Biochemist: The target is an acyltransferase from Lachnospiraceae: MTTGPCYIKIIENAKCRIGDKVFMNHNCSITCAKEITIGGNCNLANNIVIVDHDHNIGDTGVVAGLNSKLIYIGNNVWIGANVTILKGVIIGDDAIVAAGAVVRQDIPNCEIWGGVPARKICKLGERYVN

The starting antibody Fv, numbered sequentially along each chain, is: VH: EVQLQESGPSLVKPSQTLSLTCSVTGDSISDDSWSWIRKFPGNKLEYMGYIDYNGNTYYHPSLKSRISITRDTSKNQHYLQLSSVTTEDTATYYCANSHFSYWGEGTLVTVSA VL: DIVLTQSPATLSVTPGDSVSLSCRASQSIRNSLHWYQQKSHESPRLLIKYAKFLASGIPSRFSGSGSGTDFTLSINSVETEDFGMYFCQQSESLPYTFGGGTKLEIK

A model of the two together, with the target as the first chain:
């Protein structure tokens, strides 16, 4: 389900899977060159970018070819507005990604991450234990 | 591209403090958490602890009274200190990032009288 | 602490054989299990993360499966460079723990 236009581009034989009960706000962009999986019951805010590749870099700049690594997003994940998820990232179940984050590292189950680059803020449950 | 290198003495006497440095190149230590792991003779691996990007630490409960992990972000280094060592602390010591996708080369530390 | 039990302790094979290595956790670790290879005089090398995802630069003959308490690393058609130690490691709860290892050796 989405509240406005979203852009999904799948290059050749790349695979994109979106689970049940995923909510996507408007202007999300998924560009898949290898494989992107999103689990069930996820909430994606507006303007999210998910891209499983980047261009190769030579001595003088960008060159032909793609460097692709799969992205996996588990179940019950909440992704804030204006988040970018980069190639090779694995996001565990029940994770939360704060708005504006650039995710270049895996996010374990039940953790909240944010910032540029995204870093651990806390683990769910730990916020209530002193 | 990210590289880690352990350095420090290879021989330490019992009751002294073992001190090691992990030098990181190709990434800033401010952007990750950094761990120490050791491998005993006989191939047993033990997670020792970490220091995170805020300077907060976690230590294995069995080591908590003897271990200190610190960092110097200006040198892009983090450090292990293990006090009151015995021959049972003889191991190869590794530093690694939080996801253990990058490991240092390891340094053998022998505790011997 | 979560105990990881690896079996067998040693596995003797001929290059070209396909093999499976087992790791059993003392309690559920969901998918938070990772596999490492360590050859003589080398550092551990991450092979598989989160039970089934290949780490960067790892050949596709390696694969992982399982969830909860029972996990398997599979090597399809073992090559000569694959001989060495294999360790599993859990990241579900601190302290992180490693299995005792499986030695893959030439028959």
């Amino acid at each position: 389900m989405t509240t406005g236009p979203c852009y999904i581009k799948i290059i050749e034989n790349a695979k994109c899977r979106i689970g049940d009960k995923v909510f996507m706000n408007h202007n999300c962009s998924i560009t898949c060159a290898k494989e992107i999986t999103i689990g069930g019951n996820c909430n994606l805010a507006n303007n999210i970018v998910i891209v499983d590749h980047d261009h190769n870099i030579g001595d003088t700049g960008v060159v032909a070819g793609l460097n692709s690594k799969l992205i996996y997003i588990g179940n019950n994940v909440w992704i804030g507005a204006n988040v970018t998820i980069l190639k090779g990232v694995i996001i565990g179940d029940d994770a939360i990604v704060a708005a504006g984050a650039v995710v270049r590292q895996d996010i374990p189950n039940c953790e909240i991450w944010g910032g540029v680059p995204a870093r651990k803020i806390c683990k769910l449950g730990e916020r209530y234990v002193n | 591209e990210v590289q880690l290198q352990e350095s420090g003495p290879s021989l330490v006497k019992p009751s002294q403090t073992l001190s090691l440095t992990c030098s990181v190149t190709g990434d800033s230590i401010s952007d990750d958490s950094w761990s120490w792991i050791r491998k005993f003779p006989g191939n047993k691996l033990e997670y020792m602890g970490y220091i995170d990007y805020n300077g907060n630490t976690y230590y294995h409960p069995s080591l908590k009274s003897r271990i200190s992990i610190t960092r110097d972000t200006s040198k892009n280094q983090h450090y292990l200190q293990l006090s009151s060592v015995t021959t049972e602390d003889t191991a190869t010591y590794y530093c690694a990032n939080s996801h253990f996708s990058y490991w240092g080369e390891g340094t053998l530390v022998t505790v011997s009288a | 602490d979560i105990v990881l039990t690896q079996s067998p302790a040693t596995l003797s094979v001929t290059p070209g054989d396909s093999v499976s290595l087992s790791c059993r956790a003392s309690q559920s670790i969901r998918n938070s299990l990772h596999w490492y290879q360590q050859k003589s005089h080398e550092s551990p090398r991450l092979l598989i993360k989160y039970a089934k995802f290949l780490a960067s630069g790892i050949p596709s003959r390696f694969s992982g499966s399982g969830s909860g308490t029972d996990f398997t690393l599979s090597i399809n058609s073992v090559e000569t460079e694959d001989f060495g130690m294999y360790f599993c490691q859990q990241s579900e709860s601190l302290p992180y723990t490693f299995g005792g290892g499986t030695k893959l050796e030439i028959k």

Structural biologist: All the structures and binding changes here are computed predictions, not measurements.

Biochemist: Is binding lost with heavy-chain aspartate 31 to tyrosine and histidine 99 to glutamine?

Structural biologist: No, it's predicted to improve, so this variant becomes the baseline. In CDR-H1, Asp31 only grazes the target, whereas Tyr31 rests against target Pro117, and aromatic rings pair well with proline. In CDR-H3, Gln99 gives up the histidine's packing on target Gln105, Asp106 and Trp113 and its hydrogen bond to the Asp106 backbone. The tyrosine looks the likelier source of the gain, though the two change together.

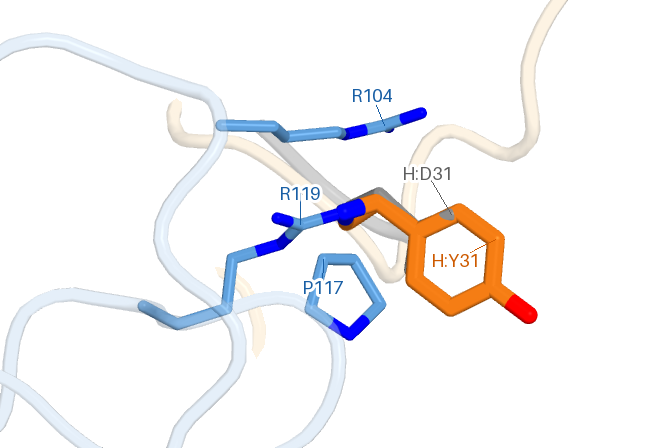
Heavy-chain aspartate 31 to tyrosine near target Arg104, Pro117 and Arg119, with the old side chain gray, the new one orange and target residues blue. Throughout, dashed lines are the polar contacts of just the one model drawn; the text counts only contacts that most of the models share.

Biochemist: Does the variant with light-chain phenylalanine 53 to leucine and glutamate 92 to tyrosine bind less well than the baseline?

Structural biologist: Yes, far less well by prediction, and it can't be placed reliably on the target. In the baseline, Phe53 in CDR-L2 covers a hydrophobic patch of target Leu70, Tyr72 and Ile90, while Glu92 in CDR-L3 hydrogen-bonds to target Asn109 and, through a backbone bond, to Lys123. Leucine may cover too little of the patch, or tyrosine may disturb those bonds.

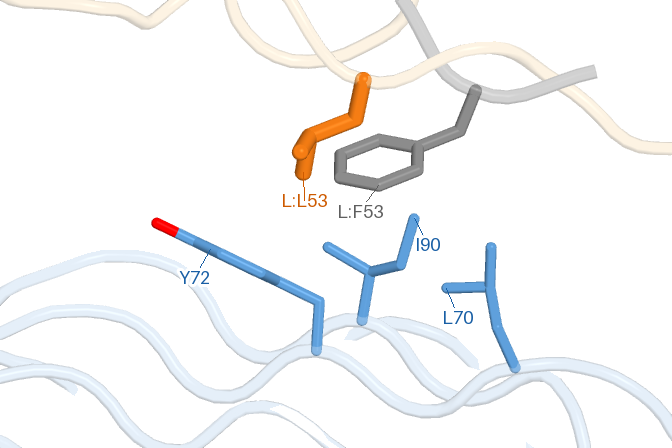
Light-chain phenylalanine 53 to leucine, with target Leu70, Tyr72 and Ile90.

Biochemist: I'm worried that heavy-chain tyrosine 50 to glutamate with light-chain tyrosine 50 to isoleucine might wreck binding. Should I be?

Structural biologist: Yes, binding is predicted to worsen sharply. Heavy-chain Glu50 does turn a marginal contact into a salt bridge with target Lys120, and it hydrogen-bonds to Tyr128. But light-chain Tyr50 lies against both target Ile90 and Asp106, and isoleucine keeps only Ile90. Heavy-chain Tyr53 also loses its hydrogen bond to the target's Lys120 backbone. Those losses, or the cost of burying a charge, may outweigh the new contacts.

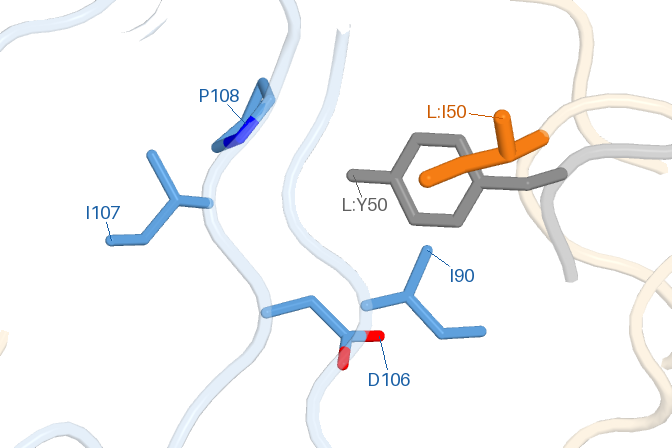
Light-chain tyrosine 50 to isoleucine, with target Ile90, Asp106, Ile107 and Pro108.

Biochemist: Should I expect heavy-chain tyrosine 53 to histidine and asparagine 56 to arginine to leave binding intact, or change it?

Structural biologist: Change it, for the better, the prediction says, and both carry into the baseline. In CDR-H2, His53 keeps the tyrosine's packing on target Arg119 but lets go of Lys120. Asn56 has no lasting contact, while the longer Arg56 donates a hydrogen bond to the backbone of target Ile121. That reach may help, but neither substitution appears alone.

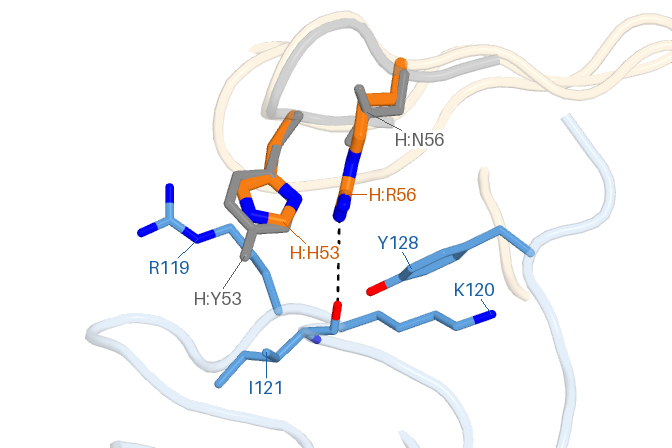
Heavy-chain tyrosine 53 to histidine and asparagine 56 to arginine, with target Arg119, Lys120, Ile121 and Tyr128.

Biochemist: Evaluate the effect on affinity of heavy-chain serine 98 to glycine and phenylalanine 100 to leucine.

Structural biologist: Predicted affinity increases, making this the baseline. The contacts don't explain why. Gly98 loses the serine's hydrogen bond to target Gln105, neither residue at position 100 holds a contact, and heavy-chain Arg56 drops its bond to target Ile121. Perhaps CDR-H3 settles into a more favorable shape.

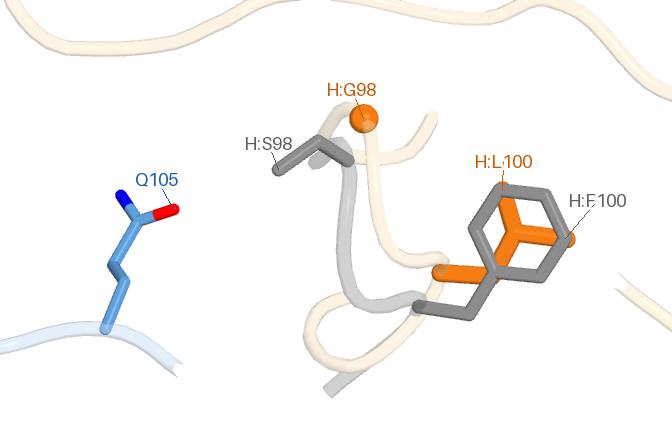
Heavy-chain serine 98 to glycine and phenylalanine 100 to leucine, with target Gln105.

Biochemist: Is the variant with heavy-chain aspartate 32 to isoleucine and light-chain lysine 49 to arginine worth pursuing for binding?

Structural biologist: No, it's predicted to bind much worse, for no obvious reason in the contacts. Arg49, in the framework, keeps the lysine's salt bridge to target Asp106 and hydrogen bond to the Gly88 backbone. Ile32 skims target Gln105, where Asp32 skims both Gln105 and Arg119. Losing an acid near that arginine might matter, or Arg49 may be too bulky.

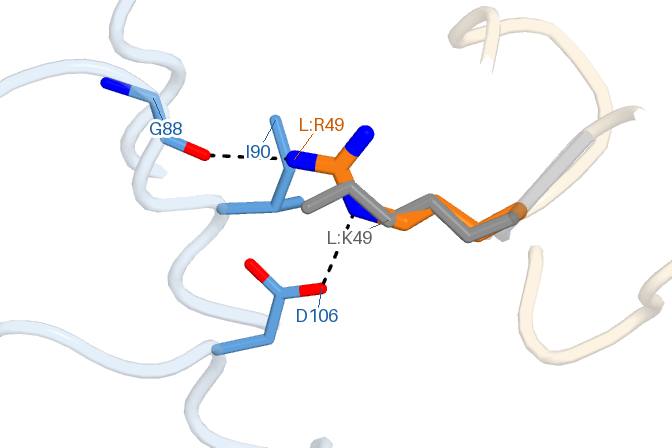
Light-chain lysine 49 to arginine, with target Gly88, Ile90 and Asp106.

Biochemist: Is binding lost with heavy-chain tyrosine 31 to phenylalanine and arginine 56 to isoleucine?

Structural biologist: No, it's predicted to be preserved, and the baseline stands. Phe31 sits on target Pro117 just as tyrosine does, suggesting the hydroxyl is dispensable. Arg56, which now leans on target Tyr128, gives way to an isoleucine with no stable contact, so that interaction seems to add little.

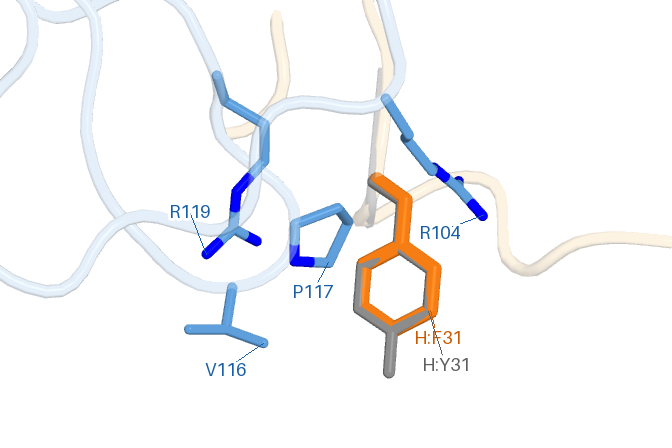
Heavy-chain tyrosine 31 to phenylalanine, with target Arg104, Val116, Pro117 and Arg119.

Biochemist: Does the variant with heavy-chain histidine 53 to glutamate and light-chain serine 56 to tryptophan bind less well than the baseline?

Structural biologist: Yes, the predicted drop is large. Glu53 still lies against target Arg119, but forms no salt bridge to make up for the lost ring. In CDR-L2, Trp56 trades the serine's hydrogen bond to target Lys69 for packing on Asn67 and Lys69, putting a large ring against polar residues. Either could be responsible.

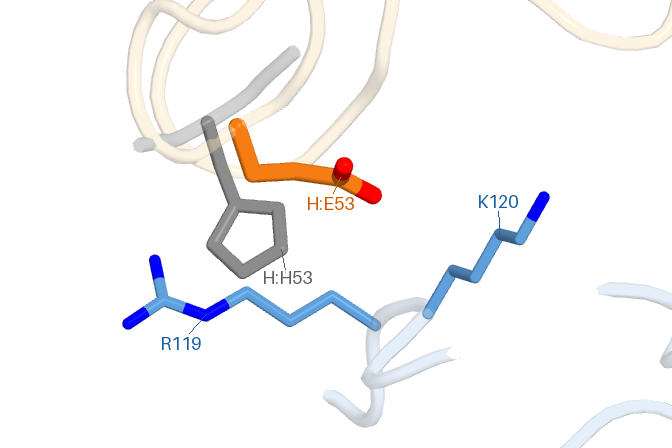
Heavy-chain histidine 53 to glutamate, with target Arg119 and Lys120.

Biochemist: I'm worried about heavy-chain aspartate 52 to arginine with light-chain arginine 30 to leucine. Should I be?

Structural biologist: Yes, predicted binding falls steeply, and no trustworthy pose emerges. Asp52 makes no consistent contact, but arginine there puts a positive charge in the loop facing target Arg119 and Lys120, which could repel it. Leu30 also replaces a CDR-L1 arginine that rests on target Asn109. Without a pose, both explanations are tentative.

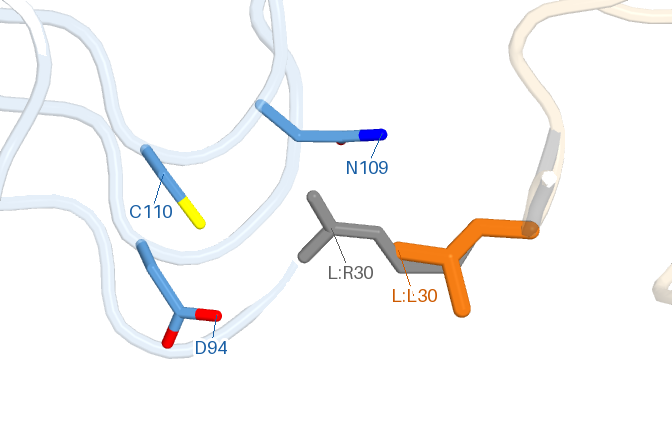
Light-chain arginine 30 to leucine, laid onto the earlier design's pose, with target Asp94, Asn109 and Cys110.

Biochemist: Should I expect heavy-chain aspartate 32 to tryptophan and light-chain phenylalanine 53 to arginine to leave binding intact, or change it?

Structural biologist: Change it, much for the worse in the prediction, with the pose left uncertain. Arginine brings a charge to the hydrophobic patch of target Leu70, Tyr72 and Ile90, and tryptophan may crowd the space by target Gln105 and Arg119. Both positions also figure in earlier losses, always with a partner, so I can't divide the blame.

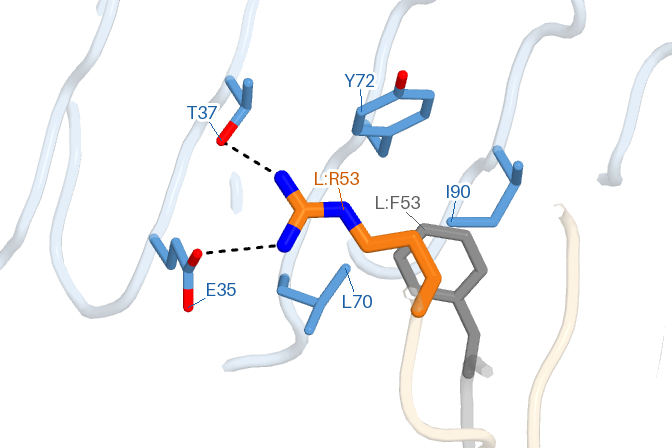
Light-chain phenylalanine 53 to arginine, with target Glu35, Thr37, Leu70, Tyr72 and Ile90.

Biochemist: Evaluate the effect on affinity of heavy-chain serine 30 to threonine and glutamine 99 to histidine.

Structural biologist: There's no discernible effect on predicted affinity, so neither is kept. Thr30 retains the backbone hydrogen bond to target Arg119. In the current baseline, Gln99 already touches target Asp106 and hydrogen-bonds to its backbone. Histidine does the same, and its added packing on Gln105 and Trp113 brings no apparent benefit.

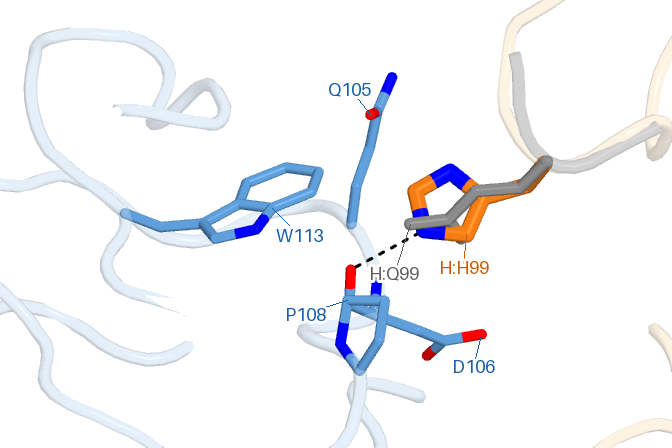
Heavy-chain glutamine 99 to histidine, with target Gln105, Asp106, Pro108 and Trp113.

Biochemist: Is the variant with heavy-chain histidine 53 to tryptophan and light-chain arginine 30 to tyrosine worth pursuing?

Structural biologist: Not for binding, which is predicted to stay about level. Trp53 keeps the packing on target Arg119 and adds a hydrogen bond to the Lys120 backbone, while Tyr30 loses contact with target Asn109. These may cancel, or both be minor. Arg30 appears replaceable, which casts more suspicion on heavy-chain Arg52 in the earlier loss.

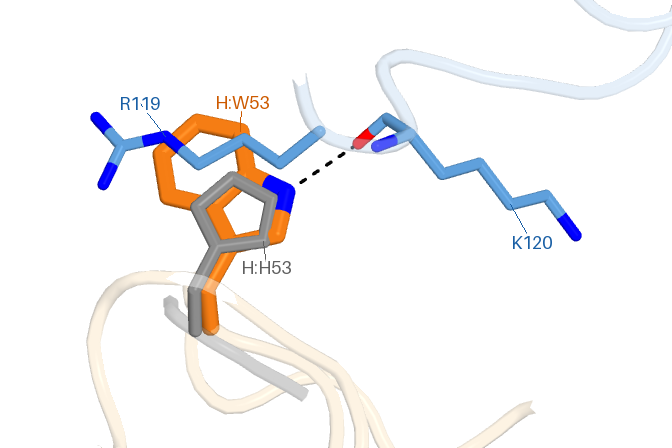
Heavy-chain histidine 53 to tryptophan, with target Arg119 and Lys120.

Biochemist: Is binding lost with heavy-chain aspartate 32 to glutamine and light-chain tyrosine 50 to aspartate?

Structural biologist: Yes, predicted binding declines severely, and no dependable pose is found. Asp50 removes the ring lying on target Ile90 and Asp106 and would set an acid beside an acid. Gln32 removes the negative charge near target Arg119. Either could hurt.

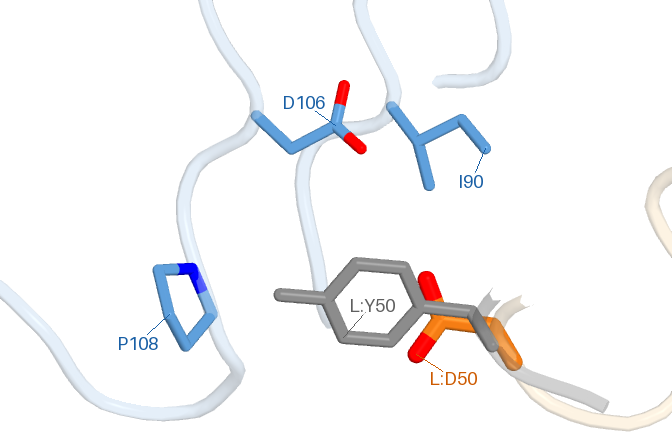
Light-chain tyrosine 50 to aspartate, with target Ile90, Asp106 and Pro108.

Biochemist: Does the variant with heavy-chain aspartate 52 to glutamine and light-chain serine 56 to glutamine bind less well than the baseline?

Structural biologist: No, about as well by prediction, so the baseline stays. Gln52 reaches the backbone of target Lys120 with a new hydrogen bond, and Gln56 keeps the serine's bond to target Lys69. Neutral polar side chains seem acceptable at both sites.

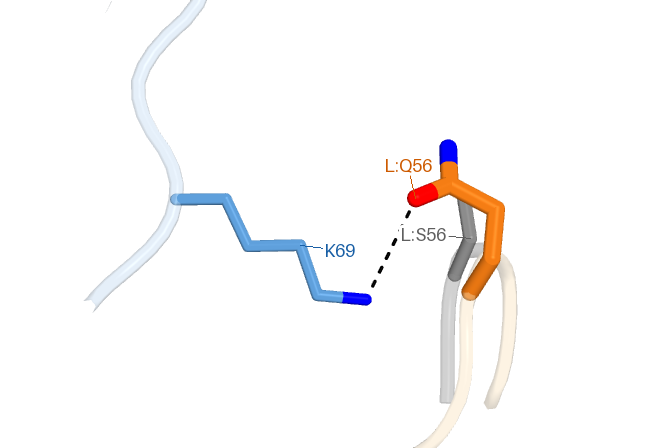
Light-chain serine 56 to glutamine, with target Lys69.

Biochemist: Which design comes out best overall?

Structural biologist: The one with heavy-chain Tyr31, His53, Arg56, Gly98, Gln99 and Leu100, and the original light chain. It's predicted to bind far better than the start, with a confidently modelled interface: VH: EVQLQESGPSLVKPSQTLSLTCSVTGDSISYDSWSWIRKFPGNKLEYMGYIDHNGRTYYHPSLKSRISITRDTSKNQHYLQLSSVTTEDTATYYCANGQLSYWGEGTLVTVSA VL: DIVLTQSPATLSVTPGDSVSLSCRASQSIRNSLHWYQQKSHESPRLLIKYAKFLASGIPSRFSGSGSGTDFTLSINSVETEDFGMYFCQQSESLPYTFGGGTKLEIK

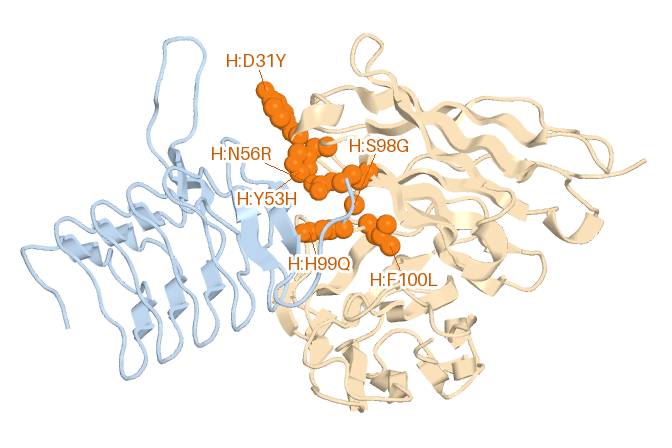
The final complex, with the target pale blue, the binder pale orange and side chains that differ from the start as orange spheres.

Biochemist: What does this target want from a binder?

Structural biologist: On the light chain, the predictions favor aromatic Phe53 and Tyr50 over the hydrophobic patch around target Ile90, Lys49 paired with target Asp106, and a polar residue at 56 for target Lys69. Asn31 and Ser32 hydrogen-bond to target Asn109, and Glu92 to Lys123.

On the heavy chain, they favor an aromatic at 31 against target Pro117, a ring at 53 against target Arg119, glutamine or histidine at 99 bonding to the target's Asp106 backbone, and Gly98 with Leu100. Asp27 supplies a salt bridge to target Arg104.

Because the substitutions all come in pairs, the cautions are inferences. The predictions argue against replacing light-chain Lys49, Tyr50, Phe53 or Glu92, or heavy-chain Asp32, and against arginine at heavy-chain 52, glutamate at heavy-chain 50 or 53, and tryptophan at light-chain 56.